# Fitting a minibinder to a charged, polar surface

This site on a DUF3577 domain-containing protein from Burkholderiales poses a chemical problem: it is rich in charged and polar groups that water already solvates well. A binder has to replace that water with suitable partners across strands, loops and part of a helix.

Target sequence: MAQANTPKYFDAHLRGLGYVRRVREVKPKKGAPFLSCSISIFHGEAQEGSADSLTWLNCDVKIVGKEAIKVMSEKLQEAANDSNRKVLASVTIGDPYIDTYKITSGTRAGQTGVVLKGRLLKIHMAKVDGVMVYQYVEPEASAEGVRTGTDDN

Starting binder, 92 residues: GIEIKVKVKKKGKNKLQQIFEIDDGENEYKIIYTYDFKNLEKYTDEEIEEIFKELAKVIIEYIKKNFNYSKIDEEELDEFDKKVEKVKKKYE

Co-folded model of the target and the binder:
């Protein structure tokens, strides 16, 4: 028999390091408002002394983790929405899926762009312009005494 | 269509904020852009308003071209940033 307590979301996660941009409030016509953002997650082999060797995954996520929402809105949003500043964050994204779109400008205009969509569950650390502004600390079990089960959804 | 409302706010001595409220028929979006401008205090409120109108025009045109607001390529974001910087440098 299949297990009776199937989770609401499947356990596909992406953990990575990237730049956060375009933090925005979204209010659907039906449903509660939420925060979303873009994250450019680095991938490939990093080589000492060359940022040009890095490539990234283009992600656009709904921010759902309770602490992630608080950190984003209170510490990161202003810098993330400033073209002269950089917000670097280590994150966990759940329920990732691939979507596509038409690129409308730049050297790749007319080509198909790819975006990874998902749910931002957790920010492990964040830096603004190279300065640490947040580090996740695991709560002790007694500090979460009223919570049972997972909170990554 | 896409409807866009723009508000501007002076934040401190050298910062300006533009608040974009975007309605694409399915969702309302709110995004706040913050800009550091050198020597912003040298401008009158009227001059600052004209700077904001020029910035808003660039940003609105870009948003309308990329009306699927959740699906923007990194190169398109970099191009947007460059256009915003060009306006900022004109008044810095």
């Amino acid at each position: 028999m299949a297990q009776a307590n199937t989770p609401k979301y499947f356990d596909a996660h992406l953990r990575g390091l990237g730049y956060v941009r375009r933090v925005r409030e979204v209010k659907p016509k039906k449903g509660a408002p939420f925060l979303s953002c873009s994250i450019s997650i680095f991938h490939g082999e990093a080589q000492e002394g060359s940022a040009d060797s890095l490539t990234w995954l283009n992600c656009d996520v709904k921010i759902v983790g309770k602490e992630a929402i608080k950190v984003m809105s209170e510490k990161l949003q202003e810098a993330a929405n400033d073209s002269n500043r950089k917000v670097l964050a280590s994150v966990t994204i759940g329920d990732p899926y691939i979507d596509t779109y038409k690129i409308t400008s730049g050297t790749r205009a007319g080509q198909t762009g790819v975006v990874l969509k998902g749910r931002l569950l957790k920010i492990h650390m964040a830096k603004v312009d190279g300065v640490m502004v947040y580090q996740y600390v695991e709560p002790e079990a007694s500090a979460e005494g009223v919570r049972t089960g997972t909170d990554d959804n | 269509g896409i409807e866009i409302k723009v508000k501007v706010k002076k934040k401190g001595k050298n910062k300006l904020q533009q608040i974009f409220e975007i309605d694409d028929g399915e969702n309302e979006y709110k995004i706040i852009y913050t800009y550091d401008f050198k020597n912003l205090e040298k401008y009158t409120d009227e001059e600052i308003e004209e700077i904001f109108k020029e910035l808003a025009k660039v940003i609105i045109e870009y948003i309308k071209k990329n009306f699927n607001y959740s699906k923007i390529d990194e190169e398109e974001l970099d191009e947007f940033d460059k256009k915003v910087e060009k306006v900022k440098k004109k008044y810095e």

Every structure and outcome here is computed, and none is an experimental measurement. Each step makes substitutions in the template, the best design so far, and is compared with it. Residues belong to the binder unless marked as the target's.

## Step 1: E26Y and Y29F

Problem: Loop residue E26 forms a backbone hydrogen bond with target K29, and Y29, in strand 3, rests against target V26. Is predicted binding better after E26Y and Y29F, or not?

Solution: Not. It is far worse. The binder can no longer be placed reliably on the target, so contacts cannot explain the loss, and neither substitution can be blamed alone.

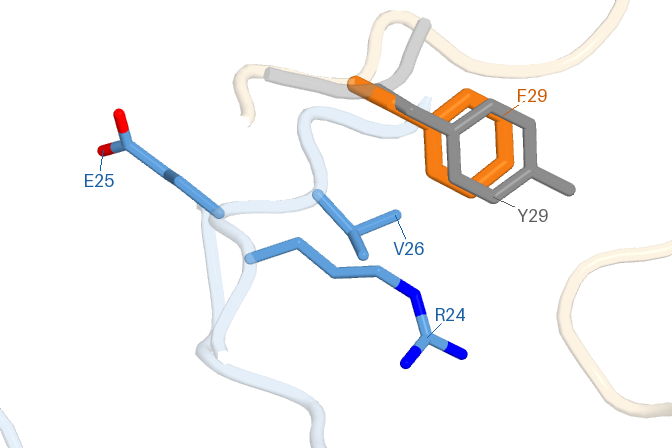
Y29F near target R24, E25 and V26, with the old side chain gray, the new one orange and target residues blue. Only one of the repeated predictions is pictured each time, with dashes for its possible hydrogen bonds; a bond that most other predictions lack is treated as absent in the text.

## Step 2: I72T

Problem: Loop residue I72 lies against target R22, and its backbone hydrogen-bonds to target N58. Does I72T affect binding?

Solution: It doesn't appear to in the prediction, so the template stays. Threonine only grazes target R22, N58 and Y101, while target K29 trades a salt bridge with D23 for a bond to the G25 backbone.

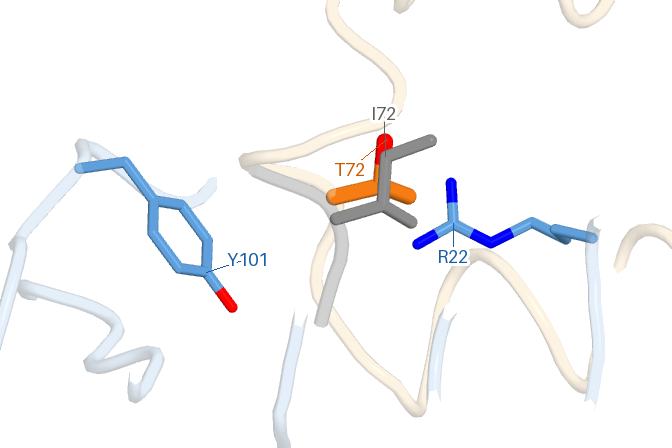
I72T beside target R22 and Y101.

## Step 3: N27Y

Problem: N27, in strand 3, touches target V26 and P28. How does N27Y change affinity?

Solution: Predicted affinity is about the same, and the template stays. Tyrosine meets the same residues, suggesting that the ring adds little. Elsewhere, K11 loses its salt bridge with target E78.

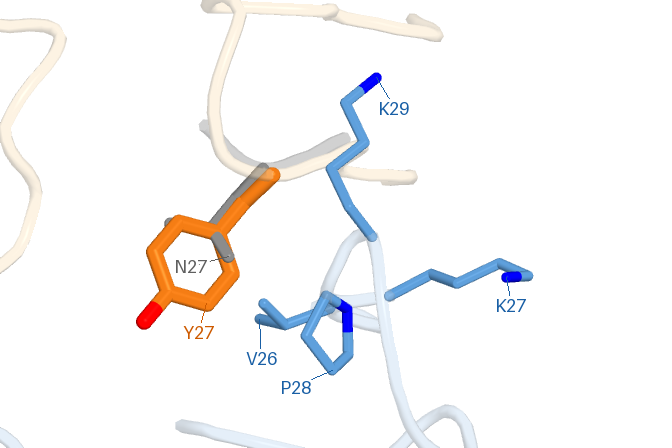
N27Y beside target V26, K27, P28 and K29.

## Step 4: I72V and E85M

Problem: I72 contacts target R22 and N58, while E85, in helix 2, hydrogen-bonds to target N84. Is modelled binding better after I72V and E85M, or not?

Solution: Better, yes, by a large margin, and this becomes the template. Valine keeps isoleucine's contacts, and methionine lies across target S83 and N84. Elsewhere, D36 no longer sits near the like charge of target D82. Closer packing and less repulsion may both help, though neither substitution can take sole credit.

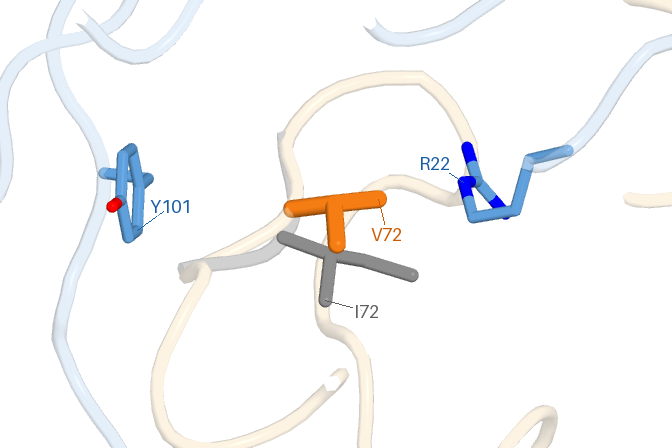
I72V beside target R22 and Y101.

## Step 5: V84L

Problem: V84, in helix 2, sits against target S83. Does V84L affect binding?

Solution: It seems to: predicted binding weakens, so valine stays. Leucine still meets target S83, K88 gains contact with target N84, and E74 loses contact with target N58. These exchanges offer no clear explanation.

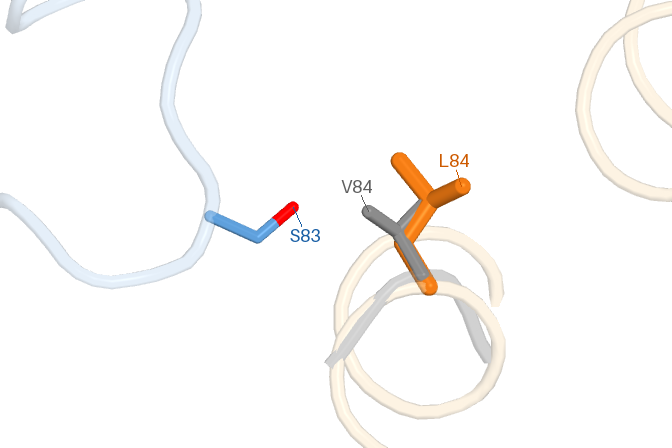
V84L beside target S83.

## Step 6: K71Y

Problem: Loop residue K71 forms a salt bridge with target D99, touches target Y101 and hydrogen-bonds to the backbone of target T100. How does K71Y change affinity?

Solution: Computed affinity hardly moves, so lysine stays. Tyrosine hydrogen-bonds to target D99 and spreads over target Y101, V115 and K117. The broader packing may offset the loss of both the salt bridge and a hydrogen bond from S70 to target K117.

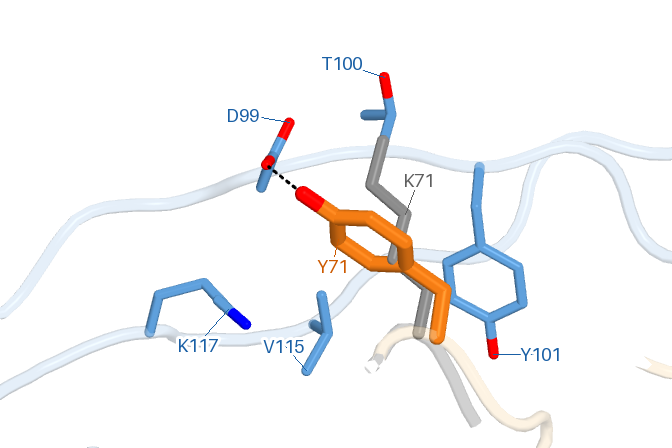
K71Y among target D99, T100, Y101, V115 and K117.

## Step 7: M85Y

Problem: M85 covers target loop residues S83 and N84. Is predicted binding better after M85Y, or not?

Solution: Not. It is much worse. Tyrosine reaches only target N84, and K71, V72 and D73 lose hydrogen bonds to the target. A rigid ring may fit less easily than flexible methionine, unsettling the binder loop at a distance.

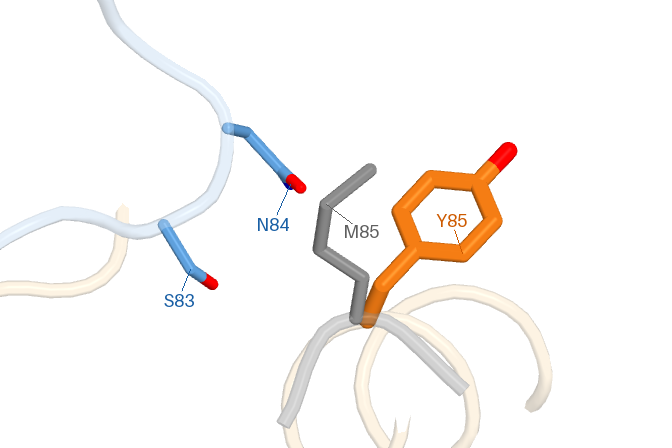
M85Y beside target S83 and N84.

## Step 8: D36T

Problem: D36, in strand 3, has no lasting target contact in the template. Does D36T affect binding?

Solution: It seems to: predicted binding improves, and T36 joins the template. It hydrogen-bonds to target D82 through both backbone and side chain, and T34 regains its backbone bond with target N81. A neutral hydroxyl probably suits this acidic neighbor because it can donate a hydrogen bond, which a carboxylate cannot.

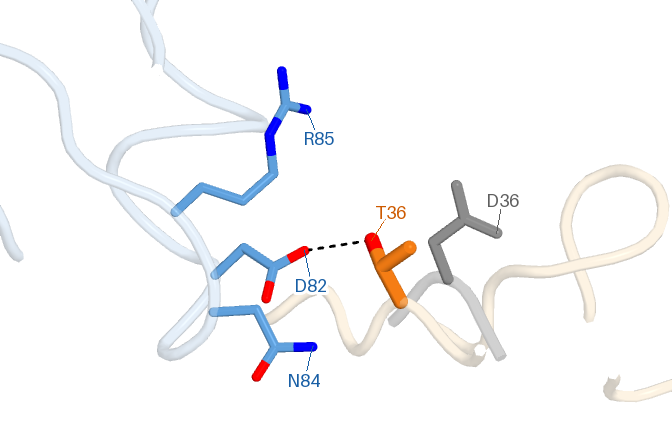
D36T near target D82, N84 and R85.

## Step 9: V84L with T36 present

Problem: V84 still touches target S83 in the new template. How does V84L change affinity now?

Solution: Modelled affinity is about unchanged, so valine stays. Leucine only brushes target S83, while Q17 and N66 gain hydrogen bonds to target E78 and T104, respectively. The difference from step 5 suggests that a substitution's cost depends on the surrounding design.

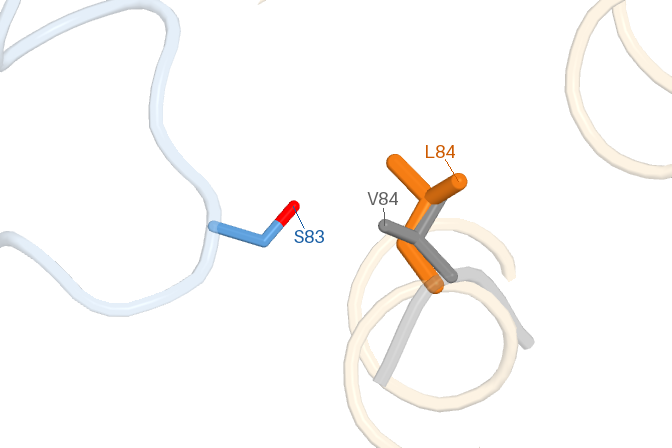
V84L next to target S83.

## Step 10: K30I and N68S

Problem: K30, in strand 3, pairs backbone to backbone with target E25. Loop residue N68 has no regular target partner. Is computed binding better after K30I and N68S, or not?

Solution: Not. It is far worse. The binder shifts, I30 pairs with target K27 instead, and K11 and K15 lose their salt bridges with target E78. S68 remains unengaged. The altered strand pairing is a plausible cause.

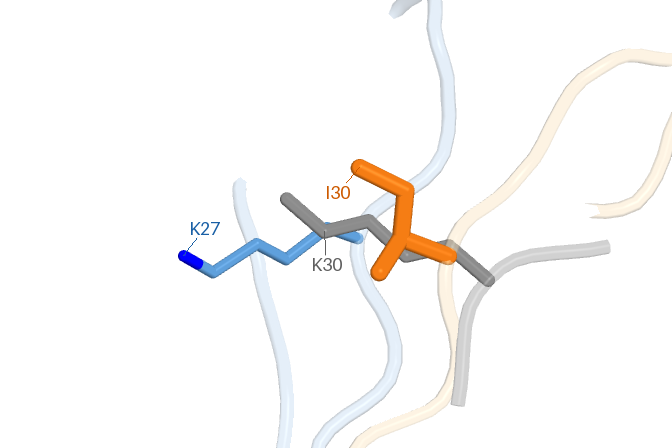
K30I near target K27, with the old binder overlaid on the new pose.

## Step 11: K30I and V84L

Problem: In the template, K30 pairs with target E25 and V84 touches target S83. Do K30I and V84L together affect binding?

Solution: They seem to: predicted binding weakens sharply. The binder again shifts to pair I30 with target K27, and L84 has no stable contact. Since V84L alone changes little on this template, K30I is the likely cause.

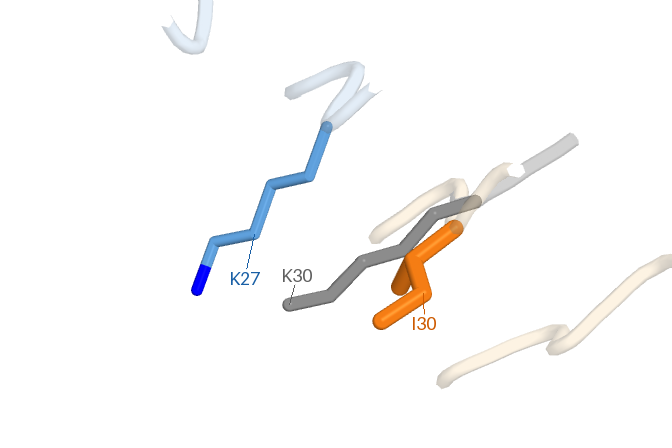
K30I beside target K27, with the old binder superimposed on the new pose.

## Step 12: K30M and L77I

Problem: K30 pairs with target E25, and L77, in helix 2, leans on target R21 and R22. How do K30M and L77I change affinity?

Solution: They are predicted to lower it greatly. M30 also pairs with target K27, and I77 keeps only target R22. Methionine, like lysine, is unbranched, so the lost charge may be what alters the pairing. L77I may add to the cost.

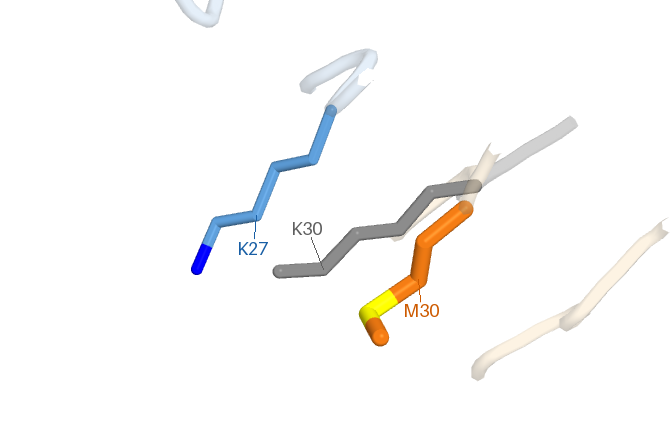
K30M near target K27, with the old binder overlaid on the new pose.

## Step 13: I32V and L77K

Problem: The backbone of I32, in strand 3, hydrogen-bonds to target N81, and L77 touches target R21 and R22. Is predicted binding better after I32V and L77K, or not?

Solution: Not. It's worse. V32 keeps the backbone bond, but K77 leaves the arginines to bond with target N58, and V72 loses contact with target R22. Lysine's positive charge may be unwelcome there, although its effect is not isolated.

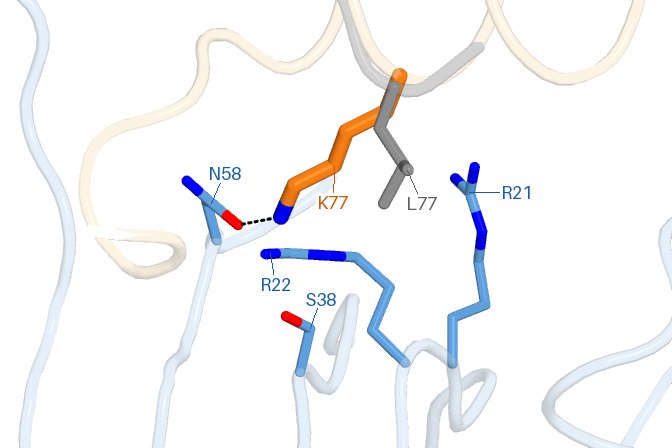
L77K among target R21, R22, S38 and N58.

## Step 14: I32P

Problem: I32 meets target N81 through its backbone. Does I32P affect binding?

Solution: It seems to: modelled binding weakens. Proline keeps that bond and touches target Q77, but neighboring I31 loses its packing against target N81. Proline's constrained backbone may distort the strand.

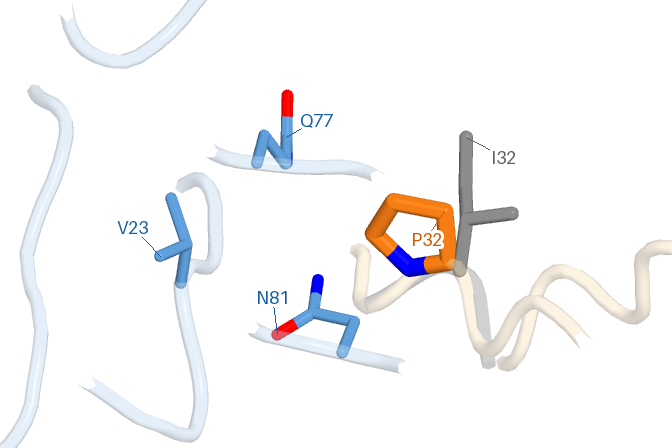
I32P near target V23, Q77 and N81.

## Step 15: E75K and L77E

Problem: In helix 2, E75 skims target T107 and R108, and L77 rests on target R21 and R22. How do E75K and L77E change affinity?

Solution: They are expected to lower it. K75 finds no steady partner, while E77 touches target R21 and forms a salt bridge with target R22. That gain may be outweighed as K71, V72 and D73 lose their bonds to target D99, N58 and Y101, respectively. Either substitution could be responsible.

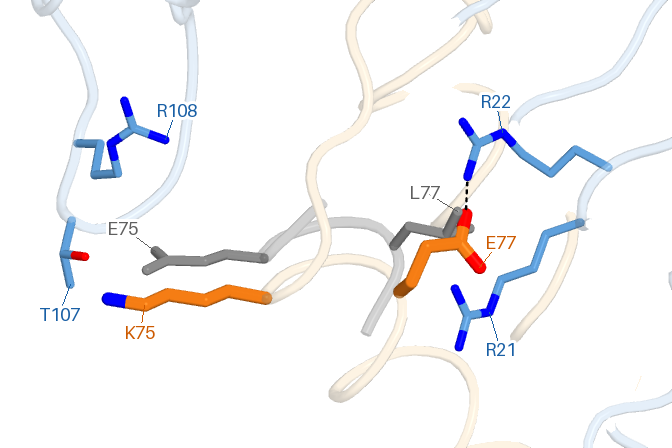
L77E and E75K near target R21, R22, T107 and R108.

## What this target wants

The best design carries D36T, I72V and E85M. Its interface is confidently modelled, and it is predicted to bind far better than the start.

Final sequence: GIEIKVKVKKKGKNKLQQIFEIDDGENEYKIIYTYTFKNLEKYTDEEIEEIFKELAKVIIEYIKKNFNYSKVDEEELDEFDKKVMKVKKKYE

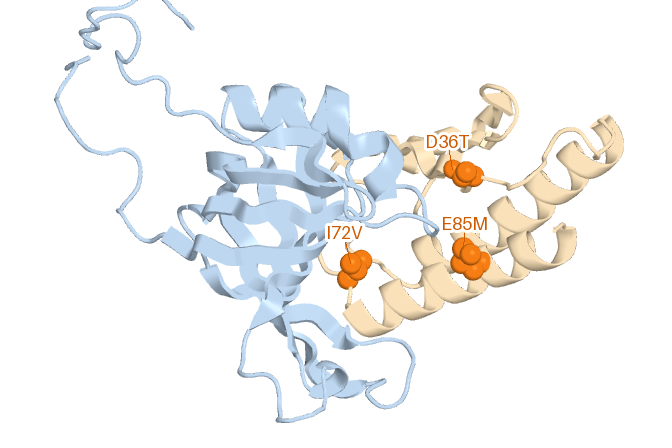
The final complex, with the target pale blue, the binder pale orange and side chains that differ from the start as orange spheres.

The predictions favor backbone pairing of E26, E28 and K30 with target K29, K27 and E25, with lysine kept at position 30. Farther along strand 3, they favor a small, neutral hydrogen-bond donor at 36, facing target D82.

They also favor nonpolar side chains against parts of this polar surface: valine at 72 and leucine at 77 by target R22, and valine at 84 and flexible methionine at 85 by target S83. Complementary charges surround these contacts, with K11 and K15 meeting target E78, D73 meeting target R108, and D78 and D81 meeting target R21.

Tyrosine at 27 or 71 and threonine at 72 are tolerated without predicted gain. The predictions argue against proline at 32 and tyrosine at 85, and give no reason to enlarge 84. On the evidence of paired substitutions, they also discourage nonpolar residues at 30, either charge at 77, and E26Y together with Y29F.